Nanobody variants against a Thermofilum DUF211 protein

An arginine on a beta strand is the landmark of this site on the DUF211 domain-containing protein from Thermofilum. Acidic and hydrophobic residues lie around it, and the starting nanobody reaches it with both CDR1 and CDR3. All structures and outcomes here are computed predictions, with no experimental check.

Target sequence: MEAVRHIKIVLDVLKPREIPVYHLATSLAELENVQQVTVDVIEVDVKTETVKLTVEGTNLDINDVLRHLEETGCSVRSIDSVAVKKG

Starting nanobody: QVQLQESGGGLVQPGGSLRLSCAASGFTFRFHNMYWVRQAPEKGLEWVSVIKLVGGPTYYADSVKGRFTVSRDNAKNTLYLQMNSLKPEDAAQYYCAKLPTGSPPGDYGVRGQGTQVTVSS

Predicted structure:
């Protein structure tokens, strides 16, 4: 049985303007092992918004989050923080 | 304390090749999309290429597609641009860049001093 890990990641994300922040947050929260999603809007432009995205969960797979973002038309520009807590 | 230092520029004939390098320090290189941008005299900054974080996909401006290849070595914190079939219009100061956190698109404010590419006829 693998050890349980609580993982928190913070991402710098460029989001299409037409995707509501609420929709991004709720769709990420539906991913397996995601427990909390926070989206902070940092900059608003004509076609996009730059957001700080915080995703937390147990045994969270960072690649699932990145894949989901790409599939929804978001562009991840950097991983700004990764915290892992042994559970 | 973010530092980016470009090298590898020089004088080349049309049709020639150059390989640019960018040494990065002061940040977790593999966690950032990395960009090449260039500036010709009396012109603004022009986006050239991006390689997405870790070792993700690469994208290119239409003007360089098929001739330039961006790559990265995350173990050496180094970004590369292989430039083939160089044209006079490619002559410019080339910069590697990362975006400042939270910046609008096209804000290449975190970049090095640049390296000059000159294409003589």
């Amino acid at each position: 049985m693998e050890a349980v890990r609580h993982i928190k990641i913070v991402l710098d994300v460029l989001k299409p303007r037409e995707i509501p922040v609420y929709h991004l947050a709720t769709s990420l929260a539906e991913l397996e092992n995601v427990q909390q999603v926070t989206v902070d809007v940092i900059e608003v432009d004509v076609k996009t918004e730059t957001v700080k995205l915080t995703v937390e969960g147990t045994n969270l797979d960072i690649n699932d989050v990145l894949r989901h973002l790409e599939e929804t038309g978001c562009s991840v520009r950097s991983i700004d923080s990764v915290a892992v807590k042994k559970g | 304390q973010v530092q980016l230092q470009e090298s590898g520029g020089g004088l080349v004939q049309p049709g020639g090749s150059l390989r640019l390098s960018c040494a990065a320090s002061g940040f977790t290189f593999r966690f950032h999309n990395m960009y090449w941008v260039r500036q010709a005299p009396e012109k603004g900054l022009e986006w050239v290429s991006v390689i997405k974080l870790v070792g993700g996909p690469t994208y290119y401006a239409d003007s360089v597609k098929g001739r330039f290849t961006v790559s990265r070595d995350n173990a050496k914190n180094t970004l590369y641009l292989q430039m083939n079939s160089l044209k006079p219009e490619d002559a410019a100061q080339y910069y590697c860049a990362k975006l400042p956190t939270g910046s609008p698109p096209g804000d290449y404010g975190v970049r090095g001093q640049g390296t000059q590419v000159t294409v003589s006829s």

Numbering is sequential along each chain, not by an antibody scheme. Each mutant is made from the incumbent, the best design so far, and compared with it.

K52T shortens a CDR2 lysine that hydrogen bonds to target S75. Predicted binding shows a large loss relative to the incumbent. The mutant has no reliable pose, so its contacts are unknown; threonine is probably too short to reach the serine.

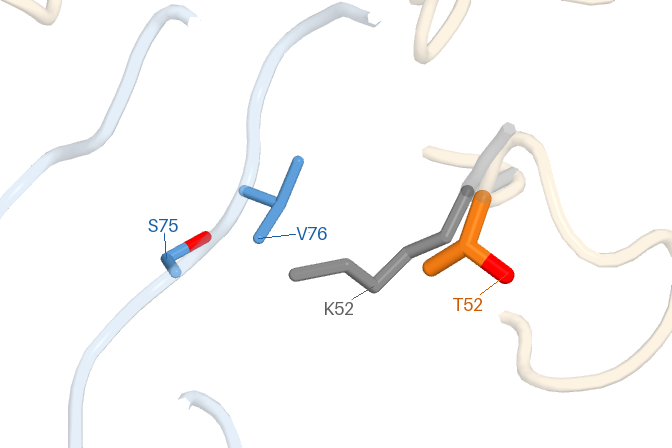
K52T laid onto the earlier design's pose, with the old side chain gray, the new one orange, and target S75 and V76 blue. Each close-up shows one of several predicted models, with close polar atoms joined by dashes; the text counts only contacts that most of the models share.

N33S changes a CDR1 asparagine that hydrogen bonds to the backbone of target V76 and lies against target R77, pairing with it backbone to backbone. Of the two designs, the better predicted binder is the incumbent. The mutant cannot be placed with confidence. Serine is also polar, but may fall short of the target strand.

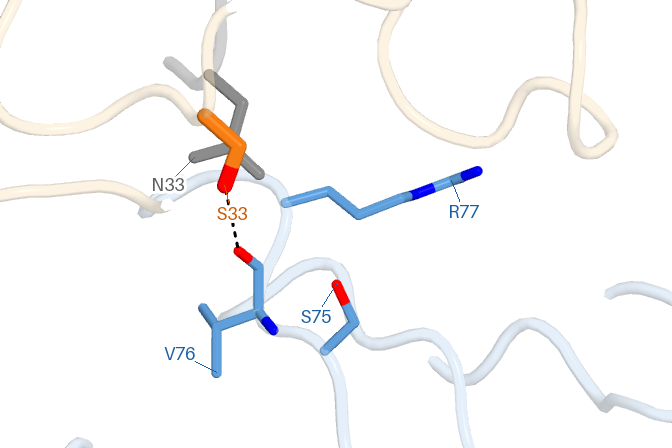
N33S beside target S75, V76 and R77.

K52Q+P104A replaces both the lysine bonded to target S75 and a CDR3 proline resting on target E43. With these edits in place, predicted binding falls. The pose is uncertain. Losing the charge or loosening the loop could each cost something, and their effects cannot be separated.

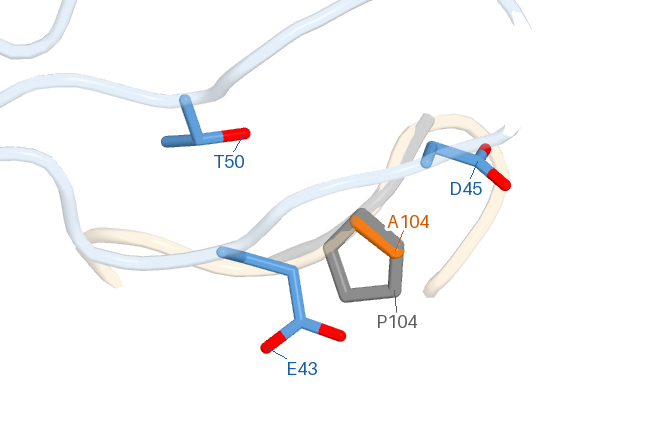
P104A beside target E43, D45 and T50.

L99I moves the branch point of a CDR3 leucine that packs against target R77. The computed outcome is an improvement, and this mutant becomes the incumbent. I99 only grazes the arginine, but binder T101 now rests against target D12 and D80 and hydrogen bonds to D80. The benefit seems indirect, perhaps because isoleucine shifts how the loop sits.

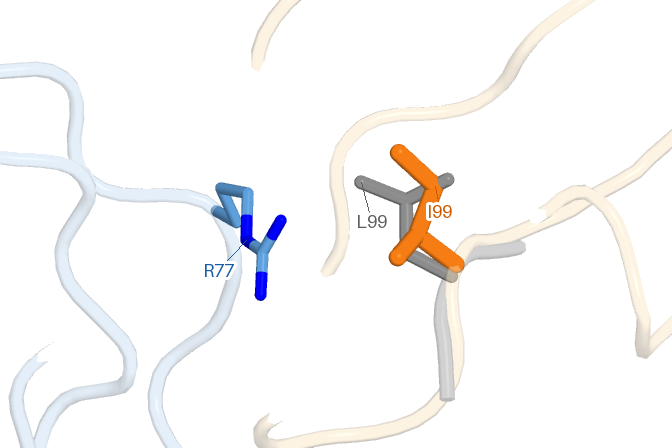
L99I beside target R77.

G102S adds a side chain to a CDR3 glycine whose backbone hydrogen bonds to target D12. In modelled binding, the result is a heavy loss against the incumbent. No dependable pose emerges. The loop may need a backbone shape that favors glycine, or there may be no room for a side chain.

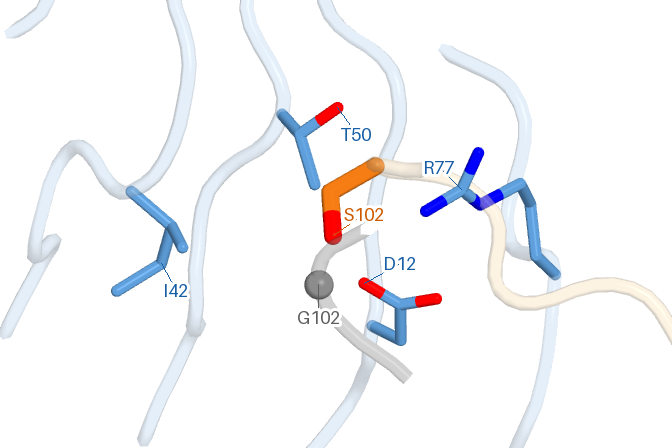
G102S laid onto the earlier design's pose, with target D12, I42, T50 and R77.

T101V swaps hydroxyl for methyl on the CDR3 threonine that touches target D12 and hydrogen bonds to target D80. Between mutant and incumbent, the prediction favors the incumbent by far. The mutant's placement is unresolved. Since valine is nearly the same shape, the likely cause is chemical: a nonpolar group cannot donate a hydrogen bond to aspartate.

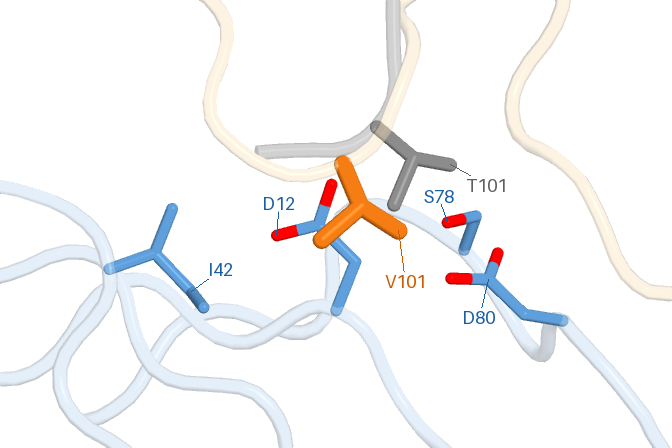
T101V among target D12, I42, S78 and D80.

N33D turns the CDR1 amide that meets target V76 and R77 into a carboxylate. With N33D in place, expected binding drops steeply. There is no trustworthy pose. An acid might seem to suit the nearby arginine, but the asparagine probably donates a hydrogen bond to the target V76 carbonyl, which a charged aspartate side chain cannot do.

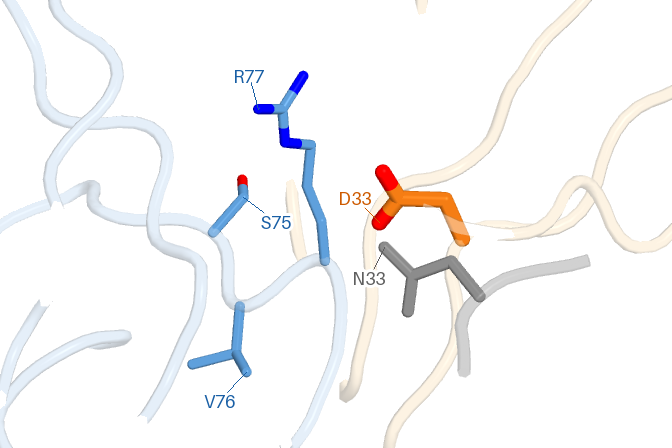
N33D beside target S75, V76 and R77.

I99P puts proline at the CDR3 position that lightly brushes target R77. The predicted outcome for engagement of the target is a loss. P99 brushes the arginine too, but binder T101 loses its packing on target D12 and D80 and its hydrogen bond. These are the contacts that arrived with L99I, which suggests that position 99 acts through loop shape.

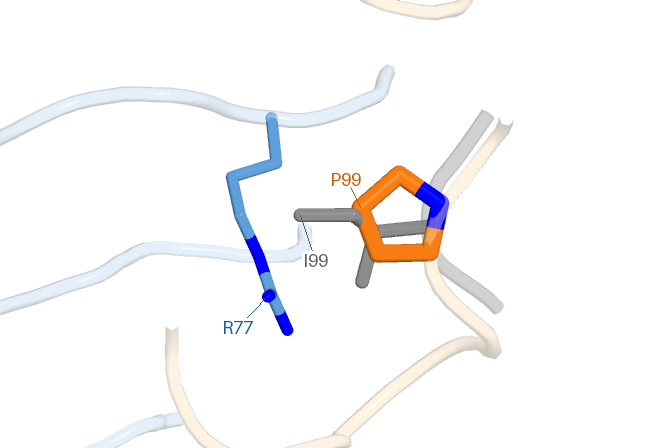
I99P beside target R77.

L53F enlarges a CDR2 leucine lying on target V76 and S78. Computed binding shows a large gain over the incumbent, and the edit is carried forward alongside L99I. The ring spans target V76, R77, S78 and I79, while binder V54 now meets the target's helical residues L66 and E70. A broad, flat side chain plausibly covers the strand better and settles CDR2 against the helix.

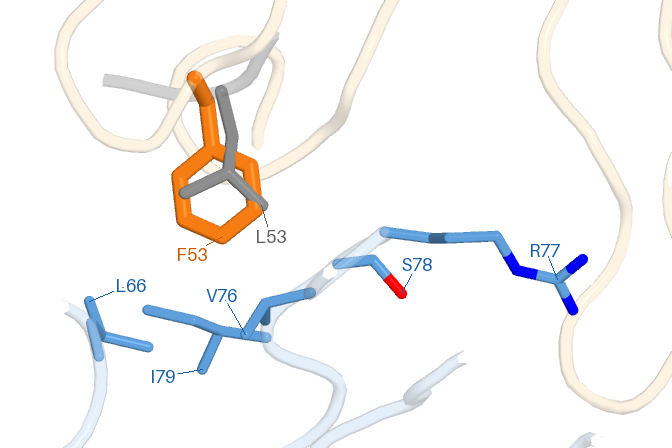
L53F with target L66, V76, R77, S78 and I79.

F53Y adds a hydroxyl to that ring, which covers target V76 through I79. Of the two, the incumbent is predicted to bind much better. The mutant finds no convincing pose. The ring's tip may sit in a tight, nonpolar spot where a hydroxyl would clash or be buried without a partner.

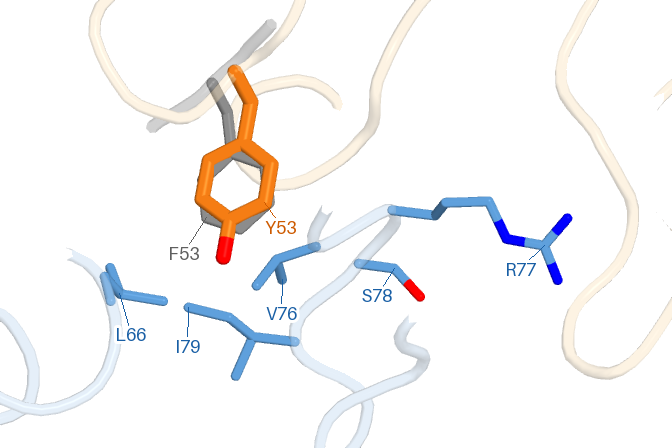
F53Y with target L66, V76, R77, S78 and I79.

H32N+I99T changes a CDR1 histidine resting on target S78 and the CDR3 isoleucine, which in this incumbent packs against target R77. With the pair in place, predicted binding rises, and both edits are kept. N32 only skims target R77 and S78, and T99 skims target D12 and R77. Binder T101 gives up its packing on target D12 and D80 but retains the hydrogen bond to D80. These lighter contacts do not explain the gain, and neither edit can be credited alone.

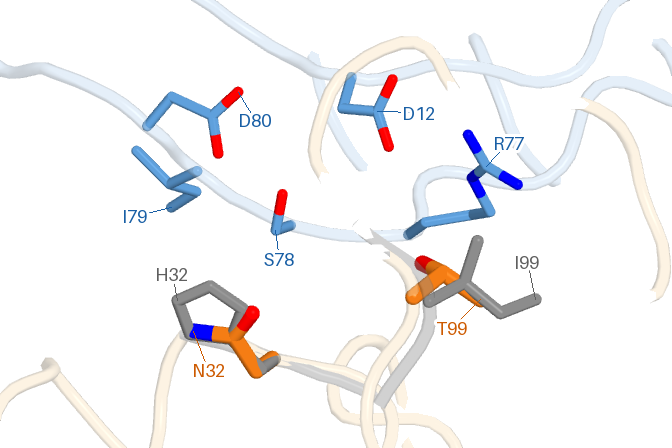
H32N+I99T with target D12, R77, S78, I79 and D80.

F31E replaces a CDR1 phenylalanine that leans on target I79 and shares a backbone hydrogen bond with it. The modelled outcome is a severe loss. No pose is well supported. A charged glutamate is presumably a poor partner for the hydrophobic isoleucine.

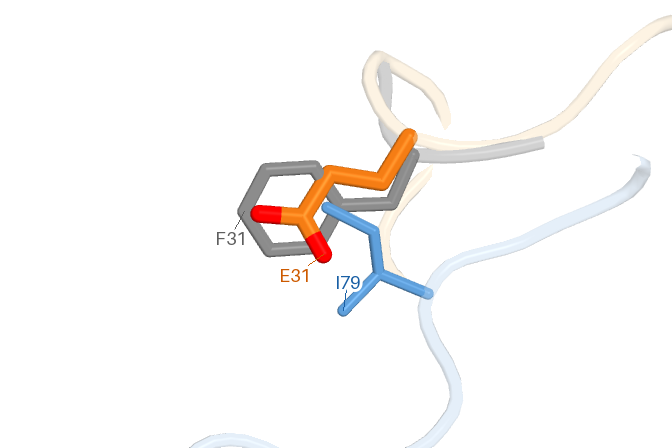
F31E laid onto the earlier design's pose, with target I79.

G102K puts a long, positive side chain on the CDR3 glycine bonded to target D12. The result for predicted binding is a large loss relative to the incumbent. The docking is uncertain. Since small, neutral serine also fares badly here, a need for glycine's size or flexibility seems to outweigh any attraction to the aspartate.

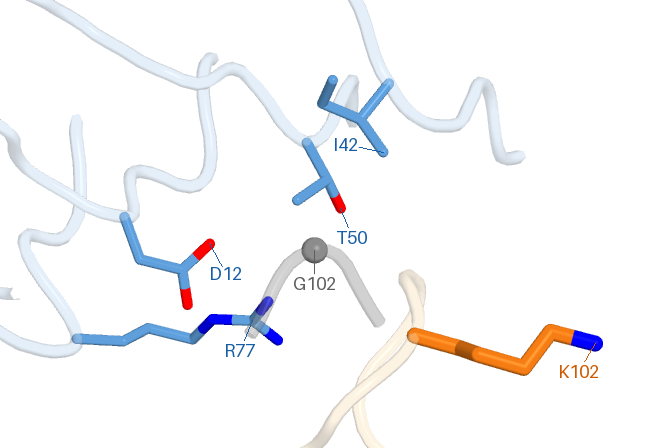
G102K laid onto the earlier design's pose, with target D12, I42, T50 and R77.

V54T introduces a hydroxyl on the CDR2 valine that sits against target L66 and E70. The better binder in the prediction is the incumbent, by a wide margin. T54 scarcely reaches L66 and no longer packs on E70, and binder K52 loses its hydrogen bond to target S75. A polar group facing the leucine likely unseats this part of CDR2.

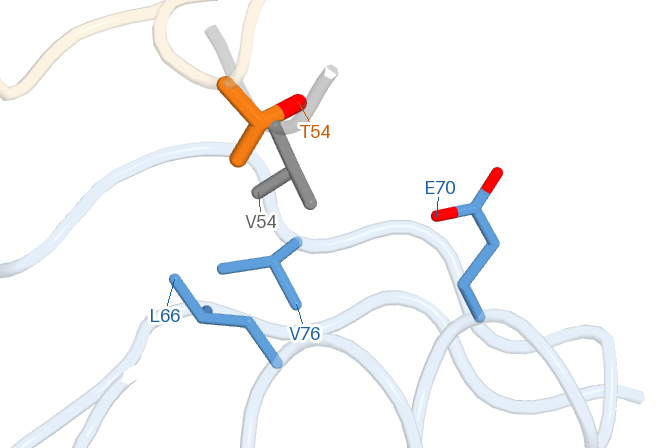
V54T beside target L66, E70 and V76.

F31V trades the CDR1 ring on target I79 for a smaller hydrophobic group. With valine there, computed binding falls sharply. The complex has no reliable geometry. Taken with F31E, this suggests that being nonpolar is not enough and that the ring's reach or area matters.

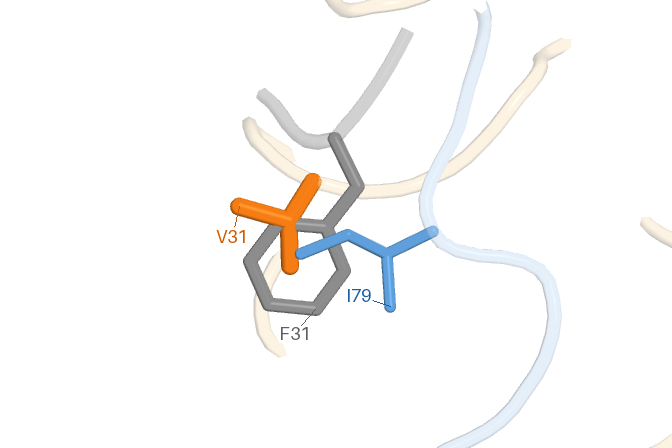
F31V beside target I79.

K52S removes the CDR2 lysine, which by now forms a salt bridge with target E70 as well as its hydrogen bond to target S75. The expected outcome for binding is a major loss. The mutant cannot be confidently positioned. Serine, like threonine, probably lacks the reach this position needs, and it has no charge to offer the glutamate.

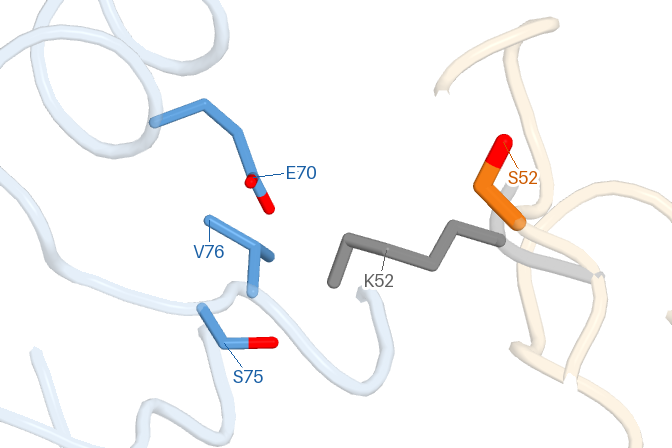
K52S laid onto the earlier design's pose, with target E70, S75 and V76.

F53L+T101R returns the CDR2 ring on target V76 through I79 to leucine and replaces the CDR3 threonine bonded to target D80. Modelled binding comes out far below the incumbent's. The nanobody adopts a different pose, with L53 against target D64 and H68 and R101 in a salt bridge with target E30. Both edits may weaken the original fit, and their shares are unknown. A new salt bridge is not in itself evidence of a better design.

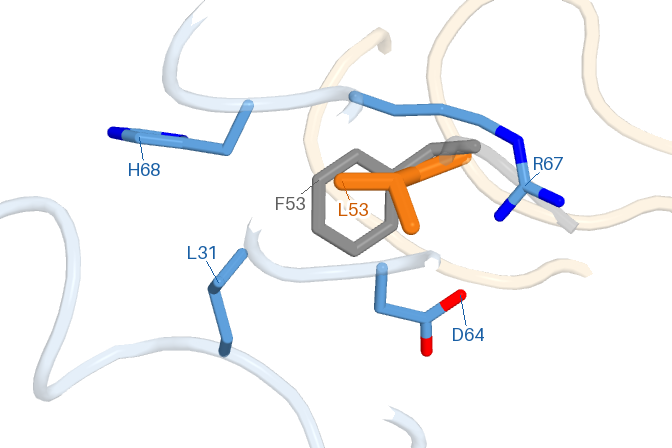
F53L with the old binder laid onto the new pose, beside target L31, D64, R67 and H68.

S103F places a bulky ring on a CDR3 serine whose backbone hydrogen bonds to target T50 and R77. Of the two designs, the incumbent is by far the stronger predicted binder. F103 keeps the bond to R77 but loses the one to T50. Its bulk probably displaces the loop, which would explain how a side chain edit breaks a backbone contact.

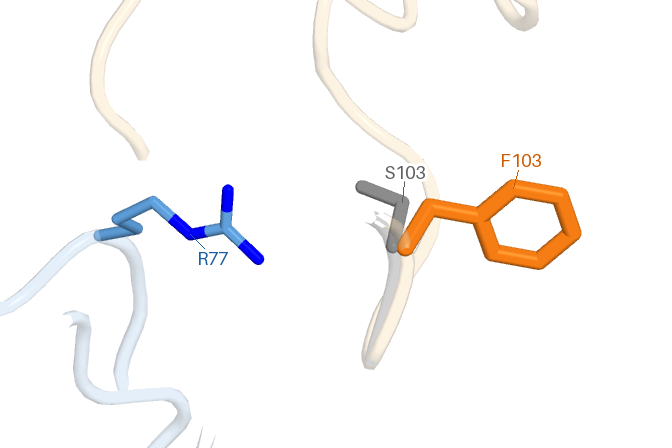
S103F beside target R77.

F53Y, this time on the background carrying N32 and T99, again alters the ring lying along target V76 through I79. With tyrosine in place, predicted binding falls a long way. Once more no credible pose appears, so the apparent intolerance of the hydroxyl holds on both backgrounds.

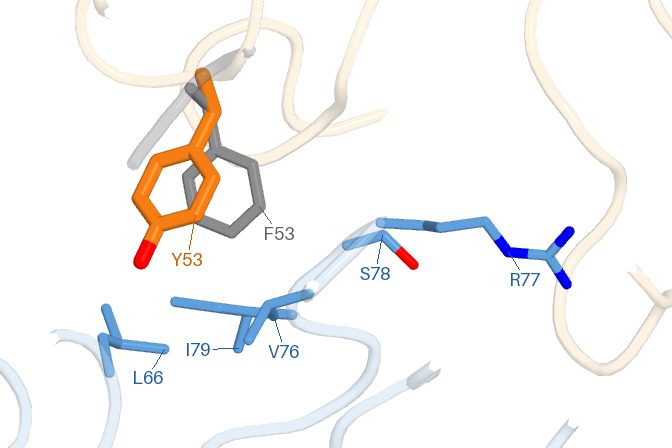
F53Y laid onto the earlier design's pose, with target L66, V76, R77, S78 and I79.

The best design overall is the starting nanobody with H32N+L53F+L99T, position 99 having passed through isoleucine. It is predicted to bind far better than the start, and its interface is modelled with confidence.

Final nanobody: QVQLQESGGGLVQPGGSLRLSCAASGFTFRFNNMYWVRQAPEKGLEWVSVIKFVGGPTYYADSVKGRFTVSRDNAKNTLYLQMNSLKPEDAAQYYCAKTPTGSPPGDYGVRGQGTQVTVSS

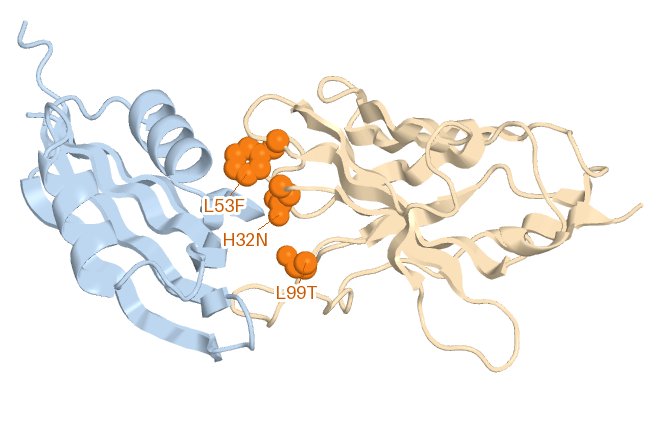
The whole final complex, with the target pale blue, the binder pale orange, and side chains that differ from the start as orange spheres.

The predictions favor a binder that follows the target strand from S75 to D80, combining backbone hydrogen bonds with nonpolar cover. In CDR1, that means a large hydrophobic ring, F31, on target I79 and a neutral amide, N33, at target V76 and R77. In CDR2, it means long, positive K52 reaching target E70 and S75, a plain phenyl ring at 53 across the strand, and nonpolar V54 against target L66.

In CDR3, they favor a hydroxyl at 101 for target D80, glycine at 102, and a small residue at 103, leaving the backbone free to bond with target D12, T50 and R77. Binder P104 rests on target E43 and binder P105 on target L14 and D45, though neither is tested alone. Binder N32 and T99 are favored as a pair despite making little contact.

The changes to avoid, by these predictions, are smaller side chains at binder positions 31, 33 and 52, acids at 31 and 33, hydroxyls at 53 and 54, proline at 99, removal of the hydroxyl at 101, and added bulk at 102 or 103.